# Substitutions in a minibinder against a MazG-like domain protein

The target was the NTP pyrophosphohydrolase MazG-like domain-containing protein.

Target sequence: MDIQEYQEWISAFYKDRGWYSLSPFIRVNFLSEETGEVARAIRSIEIGRDRPDEEKQNSKEQLQNLTEELGDVLDNIFILADKYNIHLEDILTANKKKLLDRFHP

Starting binder sequence: GLSLKERRAAELTEEDNKELYQYMLNNLEMWKAQVKEAVKEKGGKEKAEKIFKDIKELKEELEKALKAGPKGAHKYYRGFKKIRKKKRRFLR

Every structure and effect on binding reported here came from computational prediction, and none was measured.

1. The first variant carried Y23F in binder helix 2, where the tyrosine lay against target W19, L22 and F30. The predicted effect on binding was negligible, and the starting design remained the parent. The variant could not be placed on the target with confidence, so whether the ring kept its contacts without the hydroxyl was unclear.

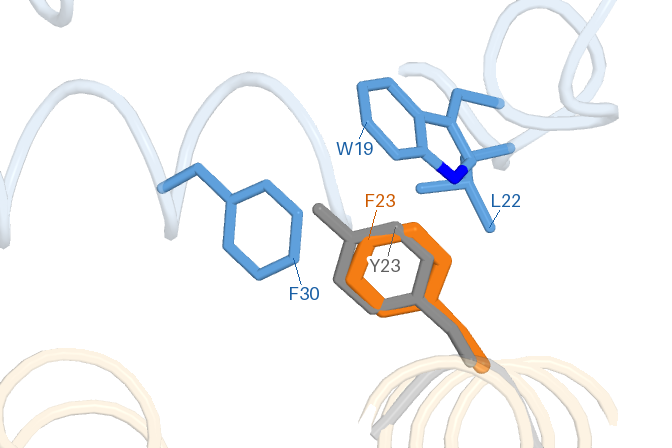
Y23F is shown with the old side chain in gray, the new one in orange, and target W19, L22 and F30 in blue. Dashes in these pictures mark polar contacts in a single prediction; the text counts only contacts that most of the models share.

2. H74M replaced a helix 4 histidine that only grazed target N29. Introducing it raised predicted binding greatly, and the variant became the parent. M74 packed against target N29 and F30; among other changes, binder K85 gained a hydrogen bond to target N65 and a salt bridge to E69. A flexible, nonpolar side chain probably fitted against the target's aromatic ring better than the polar histidine had.

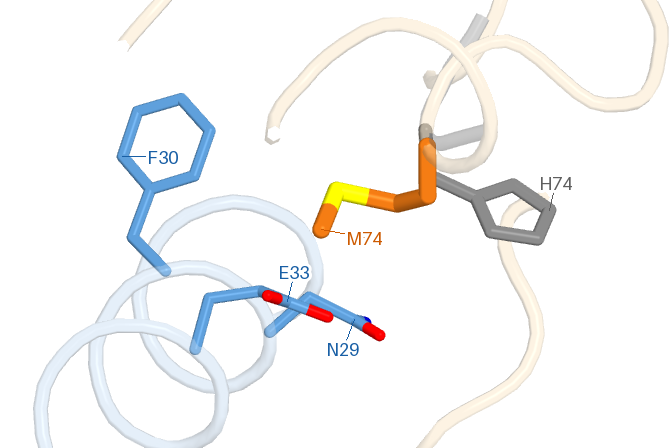
H74M is shown with target N29, F30 and E33.

3. Y23L put leucine in place of the binder ring that touched target W19, L22 and F30. The parent was predicted to be much the better binder and was kept. L23 reached only W19, and binder E19 lost its contact with target I26. Leucine was probably too small to span this hydrophobic patch, a reading consistent with the tolerance of phenylalanine.

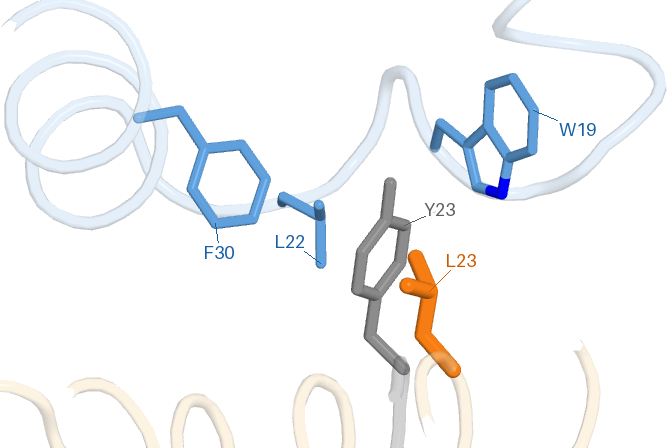
Y23L is shown with target W19, L22 and F30.

4. L20V shortened a helix 2 side chain resting on target I26 and F30. Against the parent, computed binding came out better, and the substitution was carried forward. V20 kept both contacts, while binder K81 traded its salt bridge with target E34 for one with E33. The smaller residue may have let the helices settle differently, though its own contacts did not explain the gain.

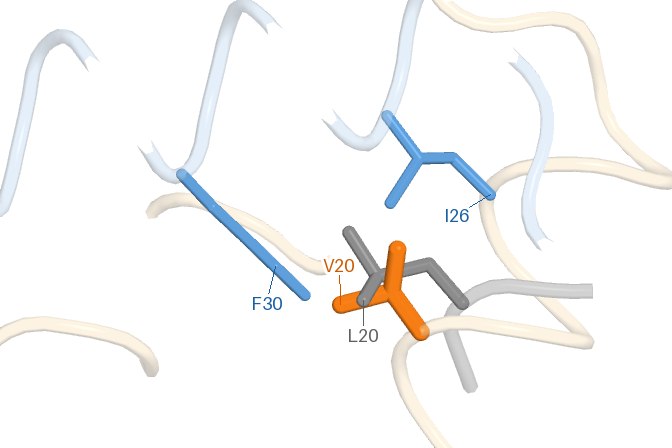
L20V is shown with target I26 and F30.

5. R92Y changed the binder's C-terminal residue, which touched target Q64 and formed a salt bridge with E68. The variant behaved as a weaker binder in the prediction and was set aside. Y92 found no stable partner, the binder shifted on the target, and binder V20 lost target F30. The charge pair had probably helped hold this end of the binder in place.

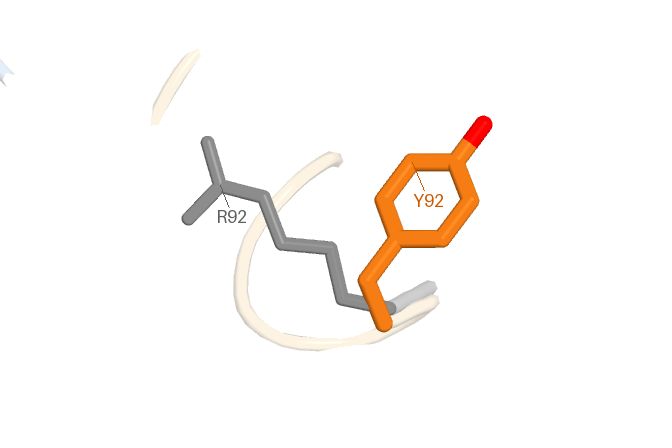
R92Y is shown with the old binder laid onto the new pose and no target residue near enough to draw.

6. Y23L+Y77E replaced two binder tyrosines: Y23, against target W19, L22 and F30, and Y77 in helix 4, which touched target F30 and E33 and hydrogen-bonded to E34. The predicted effect was strongly unfavorable, so the parent stood. No reliable arrangement of the complex emerged. Y23L had already been costly on an earlier parent, and a glutamate beside acidic target residues may have added repulsion, but its share could not be separated.

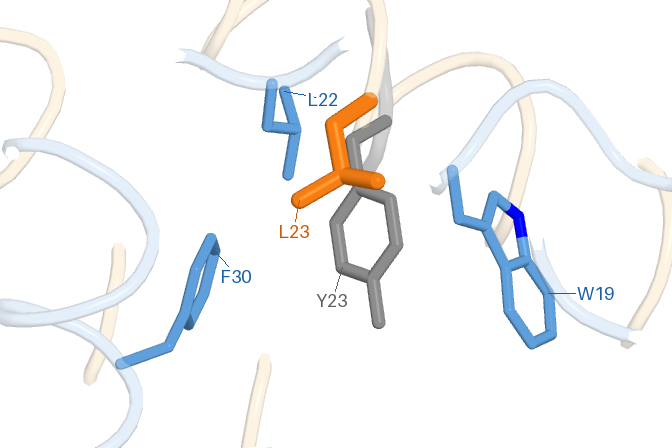
Y23L is shown beside target W19, L22 and F30.

7. E11M replaced a helix 1 glutamate that scarcely reached target F25. Introducing it strengthened modelled binding, and this variant became the parent. M11 packed against F25, and nearby binder R8 gained hydrogen bonds with target N29 and S32. Methionine likely gave the phenylalanine ring a nonpolar cover that a charged carboxylate could not provide.

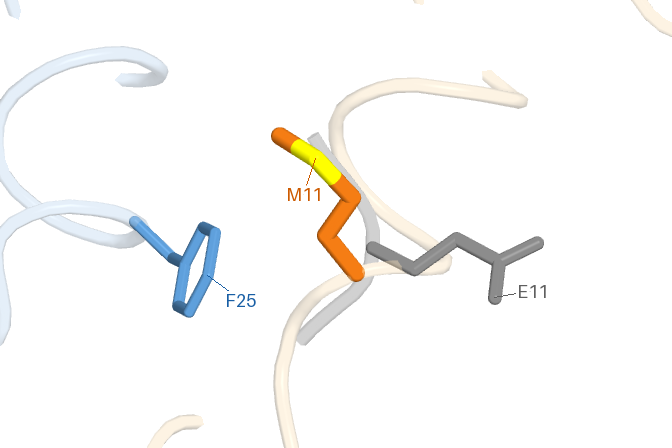
E11M is shown with target F25.

8. R92Y was made on the parent that now carried M11, again removing an arginine that met target Q64 and paired with E68. The parent was predicted to bind far better and was retained. Y92 again made no lasting contact, and binder R8 lost its packing on target V28 and N29. The repeat supported the inference that a neutral ring could not stand in for a positive charge at this acidic site.

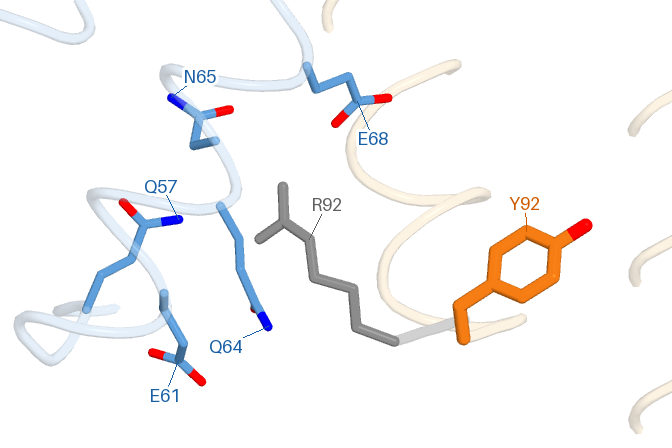
R92Y is shown with target Q57, E61, Q64, N65 and E68.

9. K81R altered a helix 4 lysine that formed salt bridges with target E33 and E37 and a hydrogen bond to the E33 backbone. Relative to the parent, computed binding was worse, and the substitution was dropped. R81 still touched both glutamates but lost the salt bridge and hydrogen bond to E33. Since the charge was unchanged, the bulkier guanidinium group probably fitted the site less well.

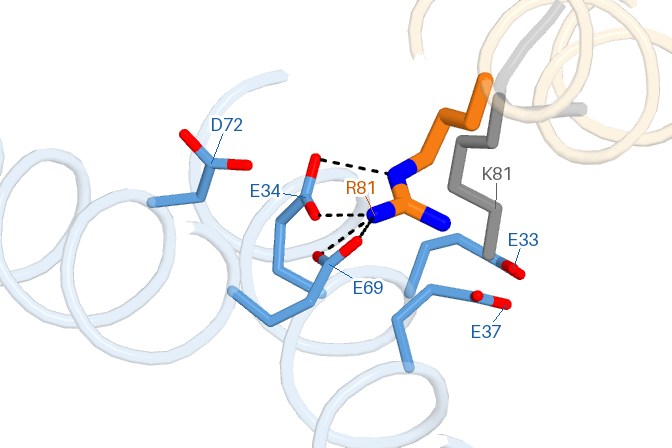
K81R is shown with target E33, E34, E37, E69 and D72.

10. R8L+K81L removed two positive charges from the binder. R8 in helix 1 had contacted target V28, N29 and S32, and K81 had paired with target E33 and E37. The variant was modelled as an improved binder and became the parent. L8 kept V28 and a backbone hydrogen bond to N29, while L81 lay against both glutamates without salt bridges. Leucine may have stabilized the helices or cost less to bury, but neither substitution could be credited alone.

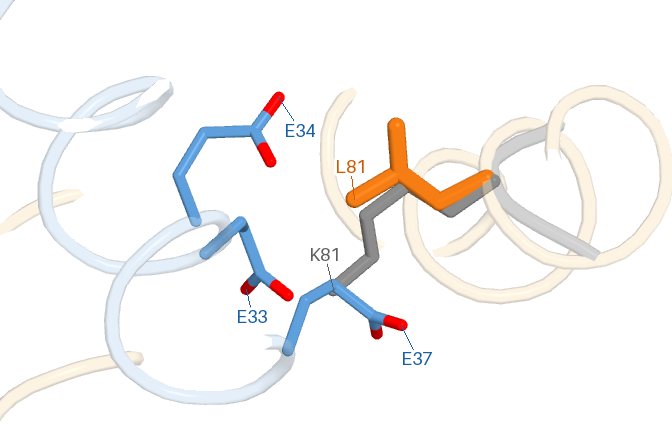
K81L is shown with target E33, E34 and E37.

11. L81A trimmed the binder leucine lying on target E33 and E37. The prediction showed essentially no effect on binding, and L81 stayed. A81 touched only E37, while binder Y77 gained a hydrogen bond to target E34, and binder K85 and R88 added packing. Either those contacts compensated or position 81 needed little bulk.

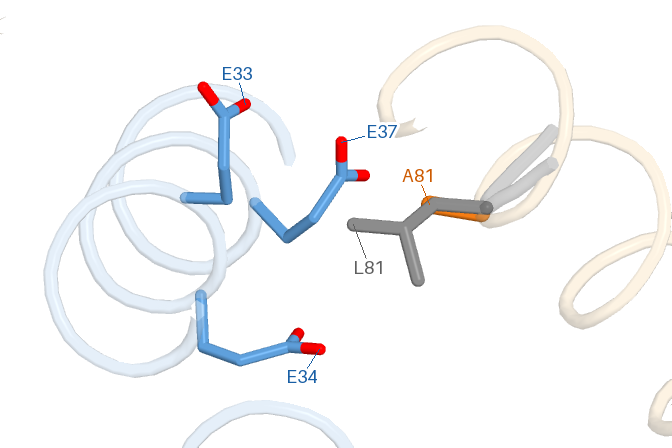
L81A is shown with target E33, E34 and E37.

12. M74H restored the starting histidine where the binder's methionine now packed against target N29, F30 and E33. Introducing it lowered predicted binding sharply, so M74 was kept. H74 only brushed N29, and binder L8, A9 and D16 lost hydrogen bonds to the target. Together with variant 2, this suggested that nonpolar packing at position 74 helped seat the wider interface.

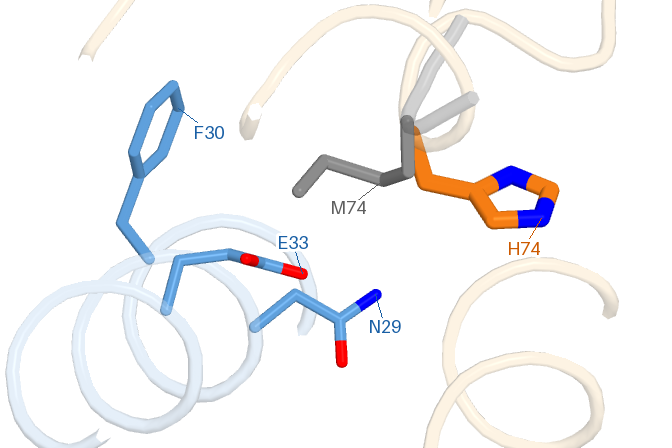
M74H is shown with target N29, F30 and E33.

13. Y77N+L81F changed successive turns of binder helix 4, where Y77 touched target F30 and E33, and L81 touched target E33 and E37. The parent was expected to bind far more strongly and stayed in place. N77 kept only E33; F81 reached F30 and E33, but binder V20 lost F30. Removing the ring at 77 or crowding position 81 could each have disturbed the packing, and the variant did not distinguish them.

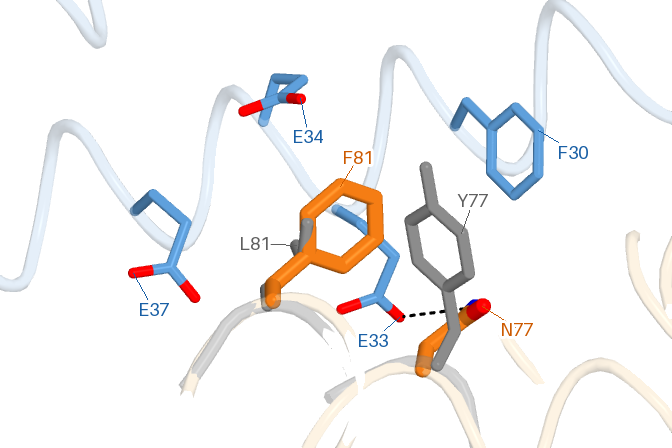
Y77N+L81F is shown with target F30, E33, E34 and E37.

14. D16E+Y77F lengthened a helix 2 aspartate that hydrogen-bonded to target S23 and touched I26, and took the hydroxyl off the binder ring lying on target F30 and E33. Computed binding came out about level with the parent, and neither substitution was kept. E16 and F77 preserved those contacts. This suggested that the ring mattered more than the hydroxyl at 77, although offsetting effects remained possible.

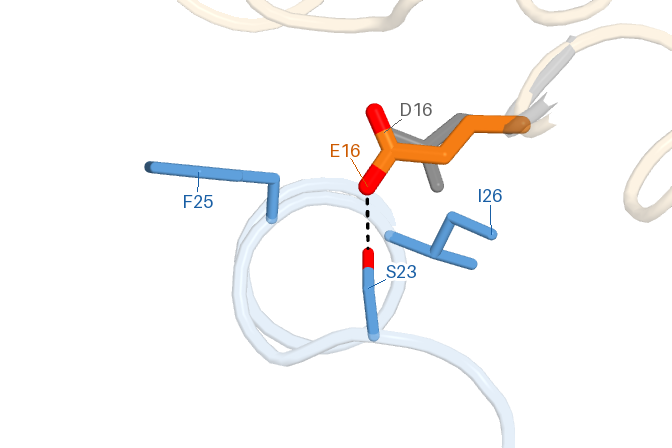
D16E is shown with target S23, F25 and I26.

15. R89Q replaced a helix 4 arginine that hydrogen-bonded to the backbone of target E55 and K56 and paired with E61. The variant behaved in the prediction much like the parent, which was retained. Q89 made only glancing contact with target Q57. The lost bonds would have suggested a penalty, so the contacts did not explain the result; perhaps bonds to this target loop offered little advantage over bonds to water.

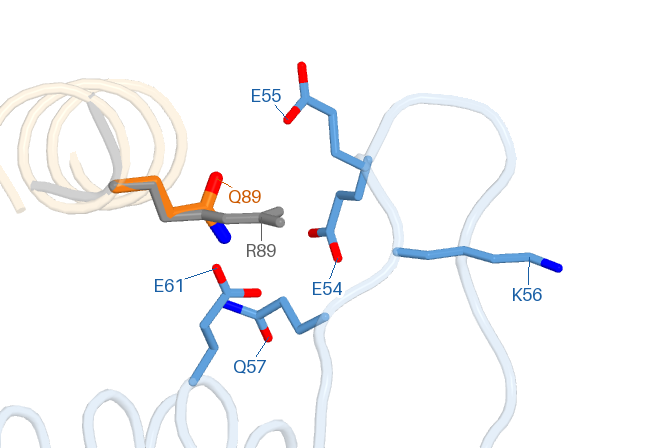
R89Q is shown with target E54, E55, K56, Q57 and E61.

16. K47R exchanged a helix 3 lysine that formed a salt bridge with target E55. Its predicted effect on binding was neutral, and K47 remained. R47 had no consistent contact with the target. The original salt bridge probably contributed little, in keeping with its loss in the much improved variant 2.

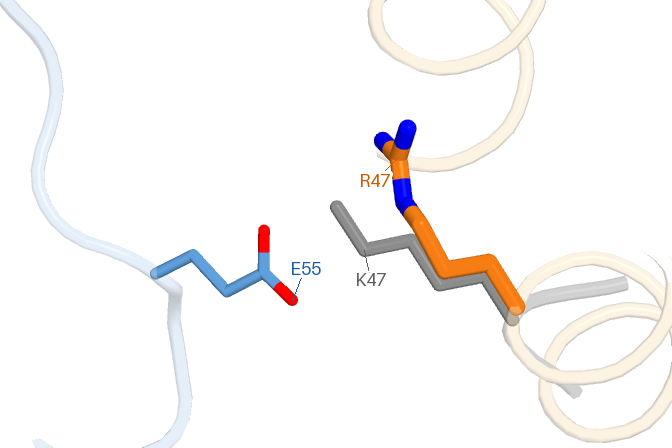
K47R is shown with target E55.

17. M11L put a branched side chain in place of the binder methionine covering target F25. Introducing it left modelled binding intact, and the parent was unchanged. L11 packed against the same ring. With glutamate having fared worse than methionine here, the site appeared to favor nonpolar contact without requiring one particular shape.

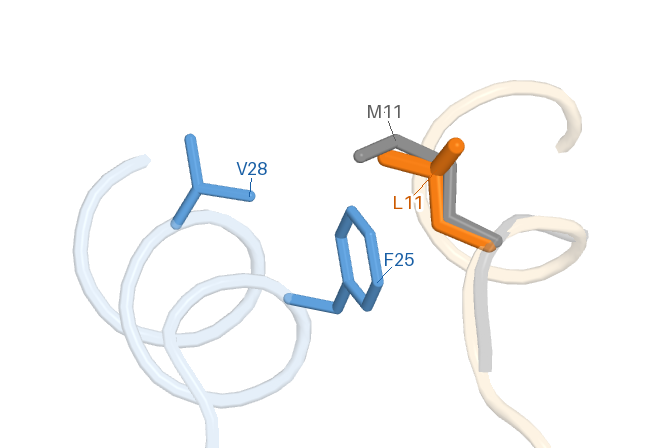
M11L is shown with target F25 and V28.

18. R78Y replaced a helix 4 arginine that touched target R40 and sat near the like charges of both R40 and R51. The variant was predicted to match the parent and was not adopted. Y78 packed against both target arginines and hydrogen-bonded to R51. These contacts looked more suitable and did not explain the lack of gain, though nearby acidic residues may already have softened the repulsion.

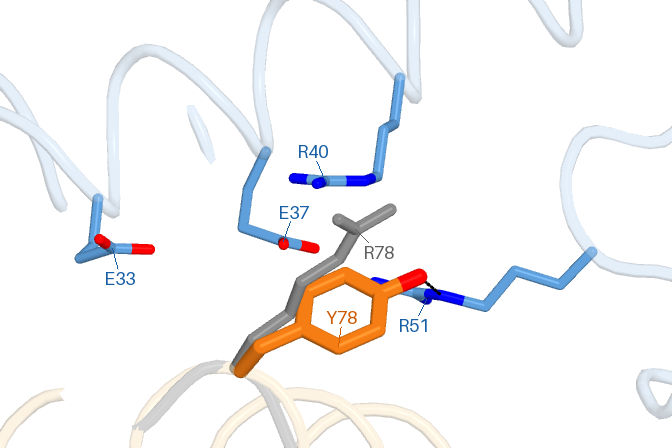
R78Y is shown with target E33, E37, R40 and R51.

The best design overall was variant 10, which carried R8L+E11M+L20V+H74M+K81L relative to the start. It was predicted to bind far better than the starting design, and its interface was modelled with confidence.

Final binder sequence: GLSLKERLAAMLTEEDNKEVYQYMLNNLEMWKAQVKEAVKEKGGKEKAEKIFKDIKELKEELEKALKAGPKGAMKYYRGFLKIRKKKRRFLR

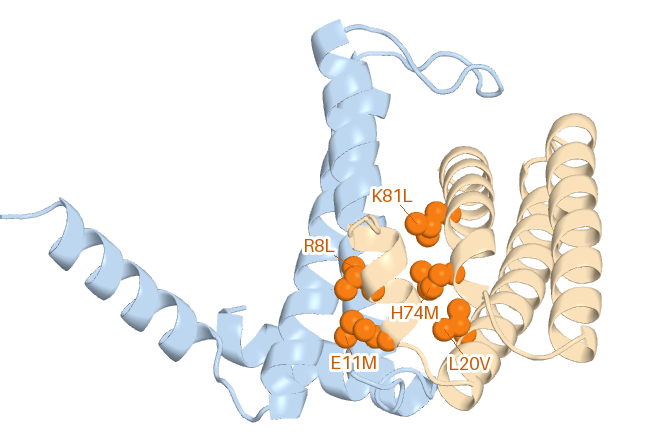
The final complex is shown with the target in pale blue, the binder in pale orange, and the side chains that differ from the start as orange spheres.

The predictions favored a binder that covered the target's hydrophobic surface at W19, L22, F25, I26 and F30. The clearest preference was for methionine over histidine at binder position 74, seen in both directions. They also favored an aromatic ring at binder position 23, valine over leucine at 20, and methionine or leucine at 11. An aromatic residue at 77 appeared preferable too, although it was only changed alongside other positions. Leucines at 8 and 81 were favored as a pair, and alanine served about equally at 81.

On the target's acidic surface, the predictions favored keeping binder R92 opposite target E68. Binder R84 and R88 formed salt bridges with target E69 and D72 but were never varied, while the substitutions at binder positions 47, 78 and 89 made little difference. The choices to avoid, as predicted, were histidine at 74, leucine at 23, arginine at 81, tyrosine at 92, and the combinations that replaced the ring at 77 with a smaller polar or acidic side chain.